# Editing a minibinder against a sponge death domain protein

The target is a death domain-containing protein from the sponge Amphimedon queenslandica, and the sequence used here may be a single domain of it. The site is a mostly helical surface where nonpolar side chains lie among charged and polar ones.

Target sequence: IDVLKINDEVQETLTDKLLDIRDLATVLQELTSNQQFDYANNWKQLGLYLGLYQPTLKAIEINCRGQVKDCLMECLSSWLKGEDGVRDTRGGGSNWISLVAALDAMGEREVANNIRMKYDLS

Starting minibinder, 87 residues: MSLRKLLLYLKYRKKLKKIEKLIRKKIRKKLPDIKEFEIDFSFFEDNDGKIYILTQVEDDKGNPLFSVVNGAEDDDEEEIIAEAEIQ

Co-folded model of the target and the binder:
Amino acid sequence: IDVLKINDEVQETLTDKLLDIRDLATVLQELTSNQQFDYANNWKQLGLYLGLYQPTLKAIEINCRGQVKDCLMECLSSWLKGEDGVRDTRGGGSNWISLVAALDAMGEREVANNIRMKYDLS
Amino acid sequence: MSLRKLLLYLKYRKKLKKIEKLIRKKIRKKLPDIKEFEIDFSFFEDNDGKIYILTQVEDDKGNPLFSVVNGAEDDDEEEIIAEAEIQ
């Protein structure tokens, strides 16, 4: 049994559930509930791990005048719209798995685990 | 408030007022102990130029109660708000 074939099968199943702007409230709620994710200090790093470019994130910061909740919302909106080519990556774009992977990579294990459990992800 | 946000607020003012009334109805029915709450509206645009309204509802201490997104032109806000999950 080919390990690459098994990974592709799991990836295809999970990437079929692409999130978009209609899911913004849900994504935001998962990130901001229970006070587990320090988005005030980490919204930009989250954007980087989601695949957004530094110029995109800088523009968000300037346009939001540093108001960190607005920055998080605009960052997630950009990701959900597929800006900076995030939908064209082999990670499948704006989906729950990619969000959890970004949170794990940042060391945000608790919020990543909560999302993983709620949406029955591996 | 930016000029763009002000113009969107004015363009959709009737819809925002309807959303507010629906939220008050939901709070009265599902959360009767909540005496005061705040509603915040934000606008987002998809790649086709379609406008969405993010509505965030918080109690007077800043605790989130629920949030919804609906298309400004084409969604039935009544059903979406009625079905929104309370936190």

Nothing here is measured: all structures and binding effects are computational predictions.

In the starting model, the binder lays its strands against the target's helices. Binder F44, on the first strand, rests on target I21, L24, M73 and S77. On the second strand, binder Y52 lies against target I21 and R22, and binder L54 against target A25. Hydrogen bonds to target K81 and salt bridges to target R22 and K69 supply polar contacts. Each design below is made from the best design so far and compared with it, and every edit is to the binder.

## Design 1: E45->F/Y52->N/Q87->H

Predicted binding is greatly reduced by E45->F/Y52->N/Q87->H. In the starting design, binder E45 makes a backbone hydrogen bond to target K81, binder Y52 covers target I21 and R22, and the binder's terminal Q87 leans on target Q29. The variant cannot be placed reliably on the target, so its contacts are unknown. Replacing a broad aromatic ring with a small amide plausibly costs packing, but any of the edits could contribute.

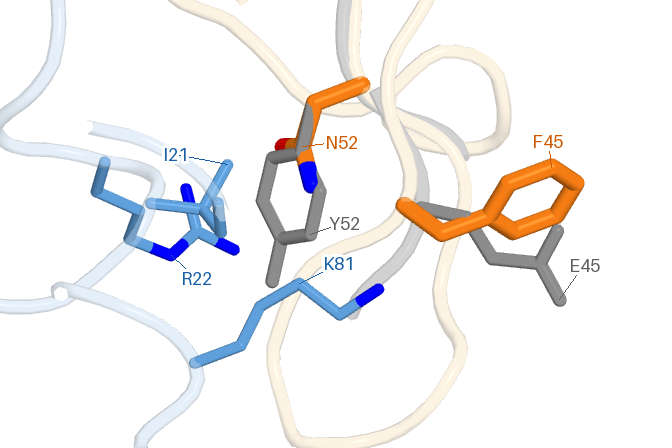
E45->F and Y52->N laid onto the earlier pose, with old side chains in gray, new ones in orange, and target I21, R22 and K81 in blue. These views use one predicted model apiece and draw its polar contacts as dashes; the text goes by what most predictions agree on, which may be fewer bonds.

## Design 2: F44->V/D46->K/V68->N

The calculation strongly disfavors F44->V/D46->K/V68->N, and no dependable complex emerges. Before the edits, binder D46 only grazes target I21 and K81, as binder V68 does target A25, whereas binder F44 spans the patch around target L24 and M73. Valine is probably too short to cover that patch, and a lysine near target K81 may add repulsion. The effects cannot be separated here.

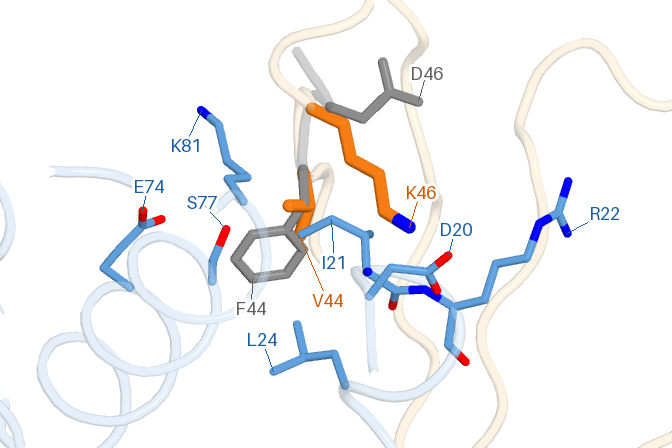
F44->V and D46->K overlaid on the earlier pose, among target residues including I21, L24, S77 and K81.

## Design 3: E45->W/D46->N/L54->I

The design with E45->W/D46->N/L54->I is inferior by the score. Binder W45 lacks the backbone hydrogen bond to target K81, while binder N46 packs and hydrogen-bonds with target D20 and I21. Binder I54 meets target L24 and M73 instead of A25.

The whole binder shifts, bringing its F44 against target E74 and parting its Q87 from target Q29. The new contacts apparently fail to make up for the original arrangement, and the starting design is kept.

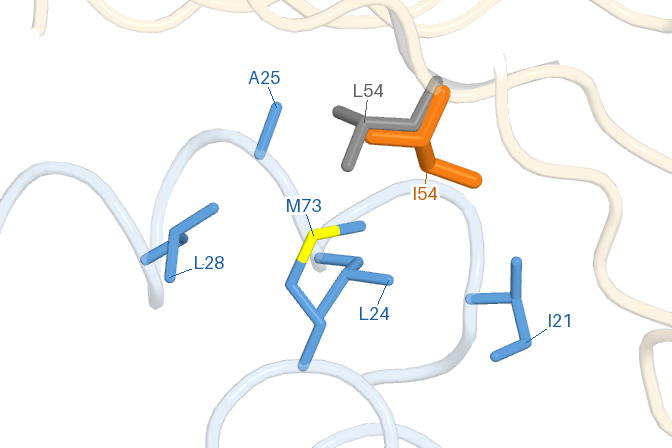
L54->I with target I21, L24, A25, L28 and M73.

## Design 4: P64->V

P64->V leaves predicted binding essentially unchanged. This binder loop position has no lasting contact with the target as either proline or valine, and the loop does not seem to depend on proline's rigidity. The edit is not carried forward.

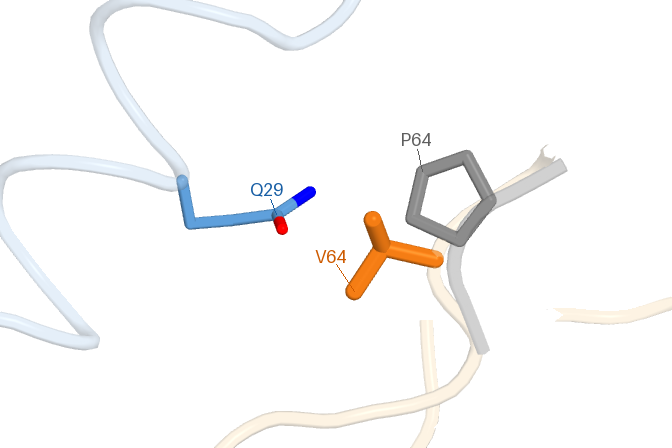
P64->V, shown with target Q29.

## Design 5: N47->P

N47->P is predicted to be severely damaging. Binder N47 sits in the loop after the first strand and hydrogen-bonds to the backbone of target K81. With proline there, the model finds no convincing placement.

Because this edit stands alone, the loss belongs to this position. Proline has no hydrogen-bond donor and also restricts the backbone, so the cause may be the missing bond, a distorted loop, or both.

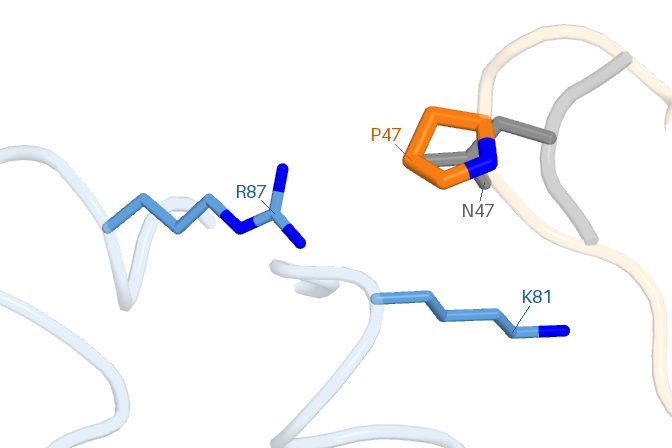
N47->P beside target K81 and R87.

## Design 6: E58->S

E58->S is predicted to be tolerated, with no real gain or loss. Binder E58, on the second strand, forms a salt bridge with target K69, and the shorter, neutral serine makes no persistent contact. The bridge seems to contribute little, perhaps because pairing the charges barely repays the cost of drawing them away from water. The binder keeps E58.

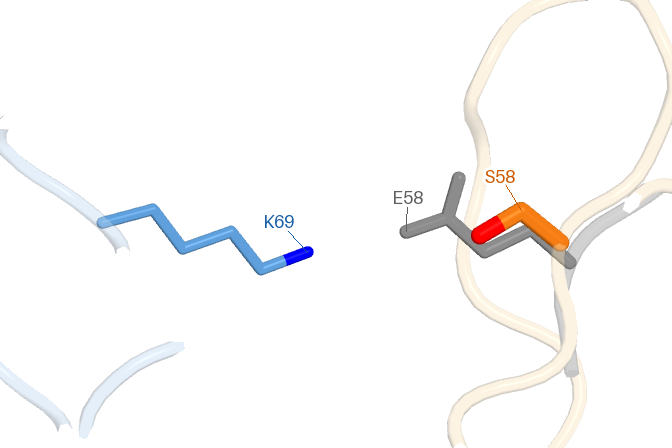
E58->S with target K69.

## Design 7: N47->Y/K50->E/D74->W

With N47->Y/K50->E/D74->W, predicted binding falls sharply. Binder K50 originally sits close to the like-charged target R22, which binder D74 only brushes. Glutamate at position 50 could in principle turn repulsion into attraction, but there is no trustworthy pose in which to check. Losing the bond from binder N47 to the target K81 backbone is a reasonable suspect, given design 5, though it is not isolated here.

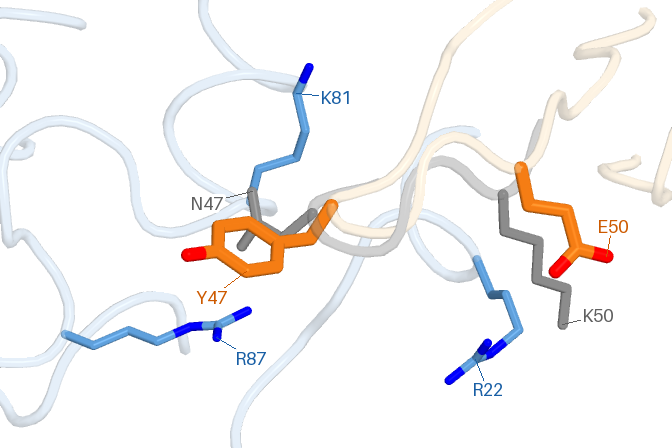
N47->Y and K50->E with target R22, K81 and R87.

## Design 8: V69->T

Predicted binding is improved by V69->T. Binder V69, on the third strand, rests against target R22 and A25. Threonine keeps the contact with R22 and forms a hydrogen bond to the backbone of A25. It has nearly the shape of valine, with a hydroxyl replacing a methyl, so it probably adds a polar bond without upsetting the fit.

Farther away, binder E85 gains a salt bridge with target K118 and binder Q87 a hydrogen bond to target S33, which may also help. This becomes the best design so far, and T69 is carried forward.

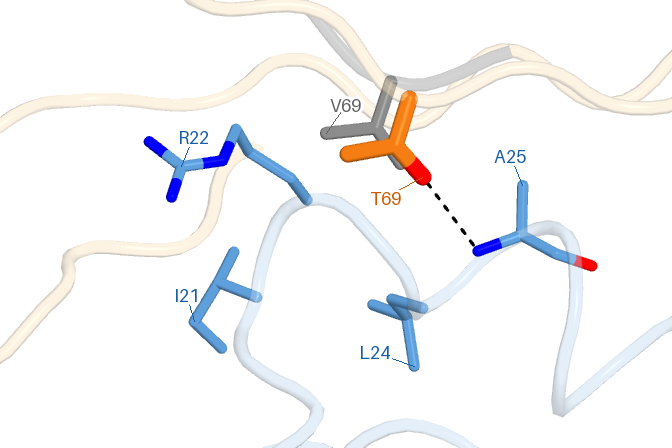
V69->T against target I21, R22, L24 and A25.

## Design 9: F44->E

F44->E is disfavored by the calculation. In the best design so far, the binder's phenylalanine lies on target L24, M73 and S77. Glutamate still touches L24 and hydrogen-bonds to S77, but it gives up M73 and brings a negative charge close to target E74. Although binder S42 now meets target M73, charge repulsion and poorer nonpolar coverage likely outweigh the gains.

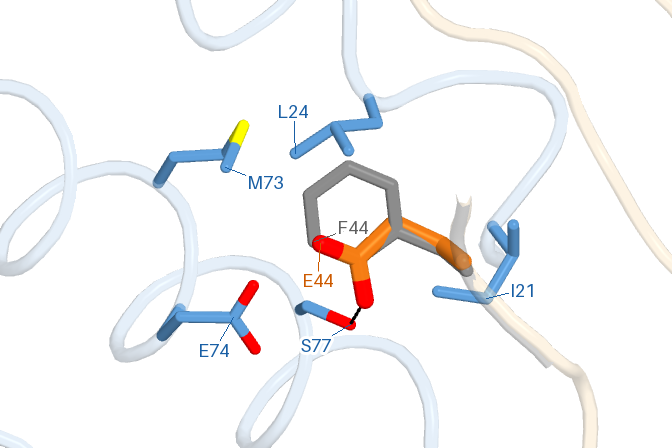
F44->E among target I21, L24, M73, E74 and S77.

## Design 10: D60->E

D60->E makes no appreciable difference to predicted binding. Neither acid engages the target consistently from this binder loop, so lengthening the side chain while keeping its charge has little to act on. Binder D60 stays.

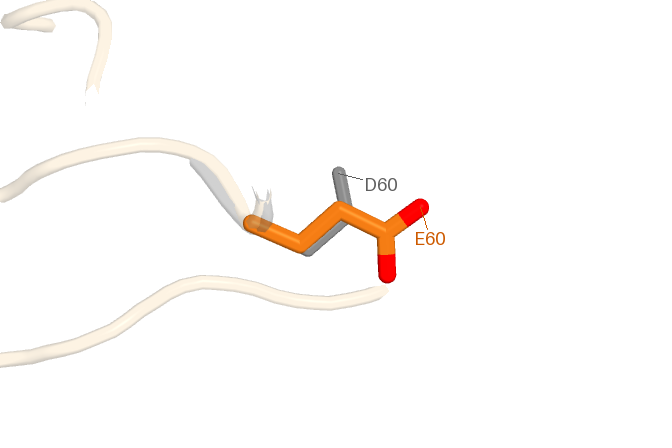
D60->E, with no target residue near enough to draw.

## Design 11: S42->N/P64->V/S67->A

The combination S42->N/P64->V/S67->A is about level with the best design so far by the score. Binder position 42 skims target M73 both before and after, and binder position 67 likewise stays in faint contact with target A25 and Q29. Binder V64 just reaches target Q29. No firm contact is made or broken at these positions, which fits the outcome, and the design is not adopted.

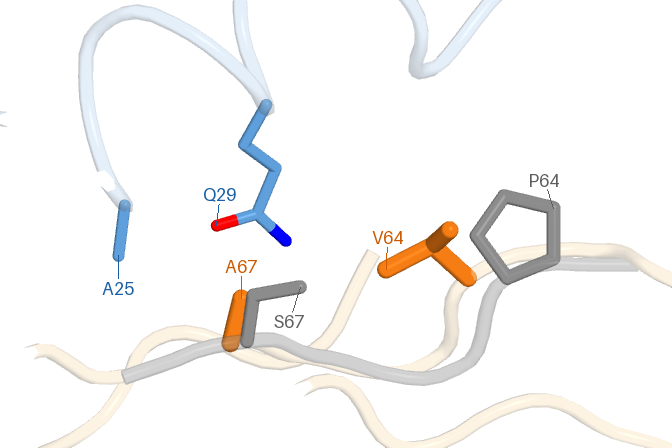
S67->A and P64->V near target A25 and Q29.

## Design 12: D40->S/S67->A/Q87->N

D40->S/S67->A/Q87->N is predicted to be advantageous. On the third strand, binder A67 now sits firmly against target A25 and Q29, which serine only grazed. Binder Q87 had touched target Q29 and hydrogen-bonded to target S33, while the shorter N87 simply rests on S33. Binder position 40 has no stable target contact in either form.

A small nonpolar side chain may suit the close approach to the target helix. However, S67->A brought no gain in design 11, so it cannot take the credit alone. All three edits pass into the new best design so far.

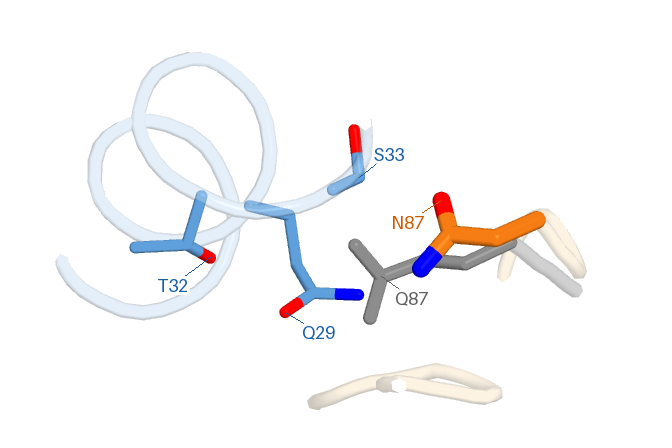
Q87->N with target Q29, T32 and S33.

## Design 13: F44->W/K50->L/L54->K

A large drop in predicted binding follows F44->W/K50->L/L54->K, and the binder's position becomes uncertain. Beforehand, binder F44 and L54 share target L24 and M73, with L54 also on target A25. Tryptophan may be too bulky for this space, and lysine would bring a charge onto a nonpolar surface. Any relief from removing binder K50 near target R22 is evidently insufficient.

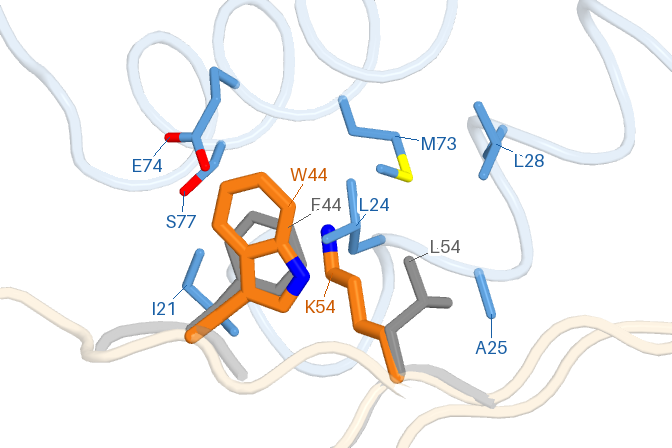
F44->W and L54->K superimposed on the earlier pose, with target residues including L24, A25, M73 and S77.

## Design 14: D46->V/L54->Y/E85->K

D46->V/L54->Y/E85->K is far inferior by the score and yields no credible bound arrangement. Tyrosine may crowd the space that binder L54 fills against target L24, A25 and M73. Lysine at binder position 85 replaces the salt-bridge partner of target K118 with a like charge. Binder D46 has only marginal contacts to lose, although its edit cannot be cleared of blame.

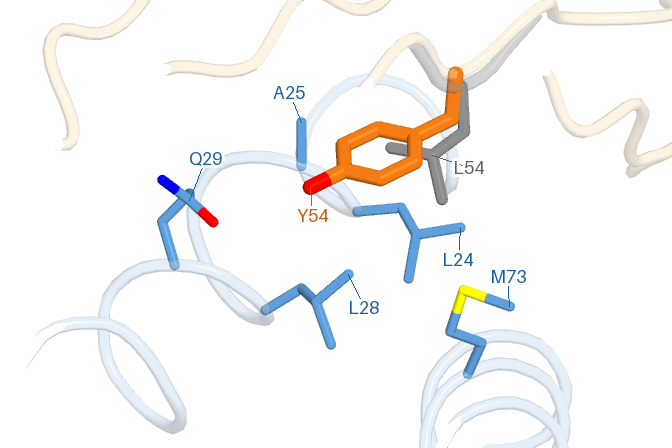
L54->Y placed on the earlier pose, with target L24, A25, L28, Q29 and M73.

## Design 15: N47->Y/E58->T/E85->R

N47->Y/E58->T/E85->R is predicted to be highly damaging. Binder Y47 lies against target K81 and hydrogen-bonds to target E83, but the bond to the K81 backbone is gone. Binder T58 loses the salt bridge to target K69. Binder R85 makes a backbone hydrogen bond to target Q29 while placing its positive charge near target K118.

Since removing the K69 bridge was tolerated in design 6, the edits at binder positions 47 and 85 are the likelier causes.

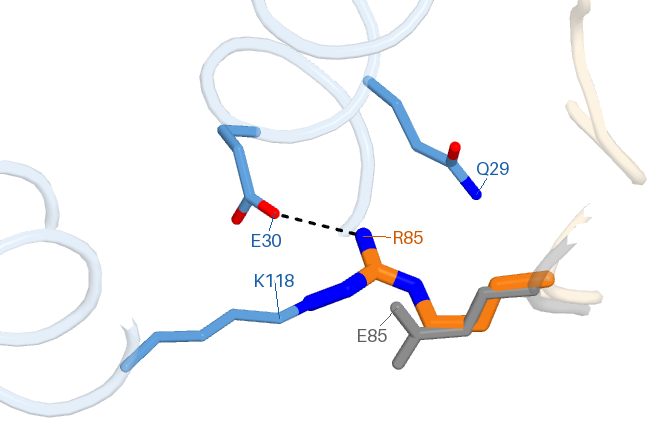
E85->R with target Q29, E30 and K118.

## Design 16: D46->W/P64->Y/A67->L

Predicted binding is much reduced with D46->W/P64->Y/A67->L, which cannot be positioned with confidence. Each edit enlarges a binder side chain already near the target: D46 by target I21 and K81, P64 by target Q29, T32 and S33, and A67 directly against target A25 and Q29. The added bulk may hold the strands away from the helices, though which position is responsible is unknown.

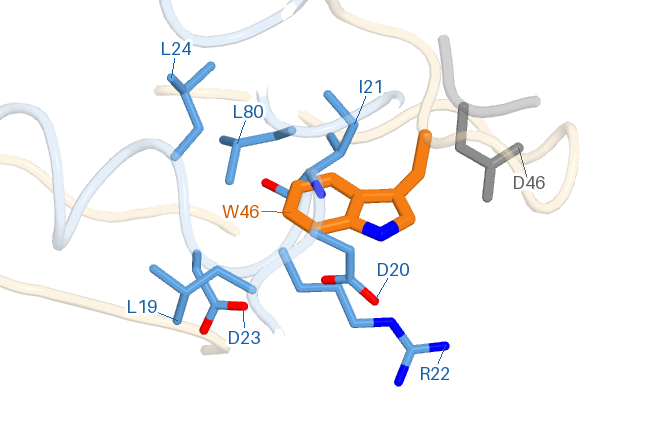
D46->W laid over the earlier pose, with target residues including D20, I21, R22 and L80.

## Design 17: E45->L/Y52->F/L65->F

The calculation heavily disfavors E45->L/Y52->F/L65->F. Binder L45 loses the backbone hydrogen bond to target K81. Binder F52 still covers target I21 and R22 but, lacking a hydroxyl, drops the hydrogen bond that Y52 makes to R22 in the best design so far. Binder position 65 remains at the fringe of target Q29.

The binder also shifts. It gains packing through F44, L54 and F66, while its Q56, A67 and T69 lose their packing against target L28, A25 and R22, respectively. The lost hydrogen bonds may have helped to align the strands.

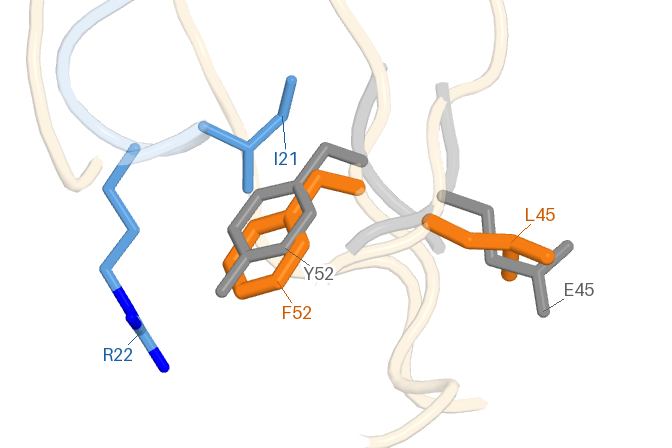
Y52->F and E45->L with target I21 and R22.

## Design 18: K50->L

Predicted binding is about the same with K50->L. The edit removes a positive charge on the binder's second strand near target R22, and leucine forms no steady contact in its place. The repulsion therefore seems minor, and the loss in design 13 more likely comes from F44->W, L54->K or both. The edit is not kept.

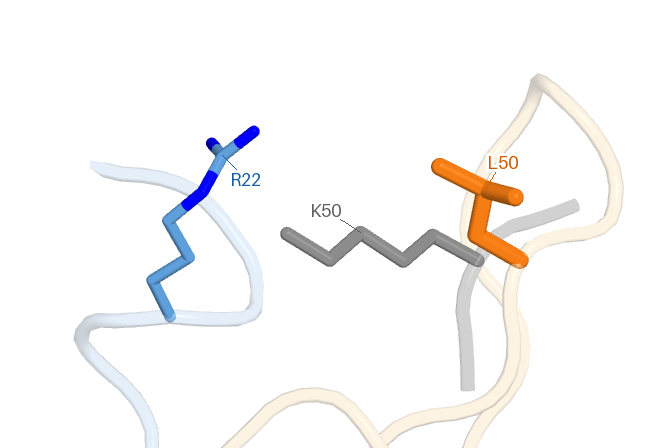
K50->L with target R22.

## The final design

The best design overall is design 12, which carries D40->S/S67->A/V69->T/Q87->N relative to the start. Its predicted binding is improved over the starting design, and its interface is modelled with confidence.

Final sequence: MSLRKLLLYLKYRKKLKKIEKLIRKKIRKKLPDIKEFEISFSFFEDNDGKIYILTQVEDDKGNPLFAVTNGAEDDDEEEIIAEAEIN

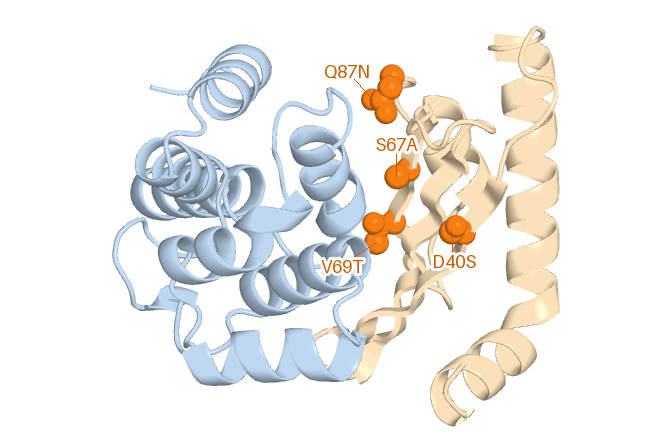
The whole final complex, with the target in pale blue, the binder in pale orange, and side chains that differ from the start as orange spheres.

## What this target wants from a binder

The predictions favor a nonpolar center of well-matched size: phenylalanine at binder position 44 and leucine at 54 over target L24 and M73, with tyrosine at 52 against target I21 and R22. Glutamate at 44 is disfavored on its own. Other replacements at these positions appear only in combinations, all of which reduce predicted binding.

Around that center, the favored designs hold hydrogen bonds to the target backbone, from binder N47 to target K81 and from binder T69 to target A25. Single edits support the importance of both positions. With less direct evidence, the predictions also favor keeping binder E45 by target K81 and binder E85 opposite target K118, and pairing a small alanine at binder position 67 with S40 and N87.

Binder positions 50, 58, 60 and 64 each tolerate the single edit tried, so a nearby charge or a salt bridge need not matter much. The predictions argue against proline at binder position 47, against charge in the nonpolar center and, more tentatively, against a positive residue facing target K118 or extra bulk where the strands already lie close to the helices.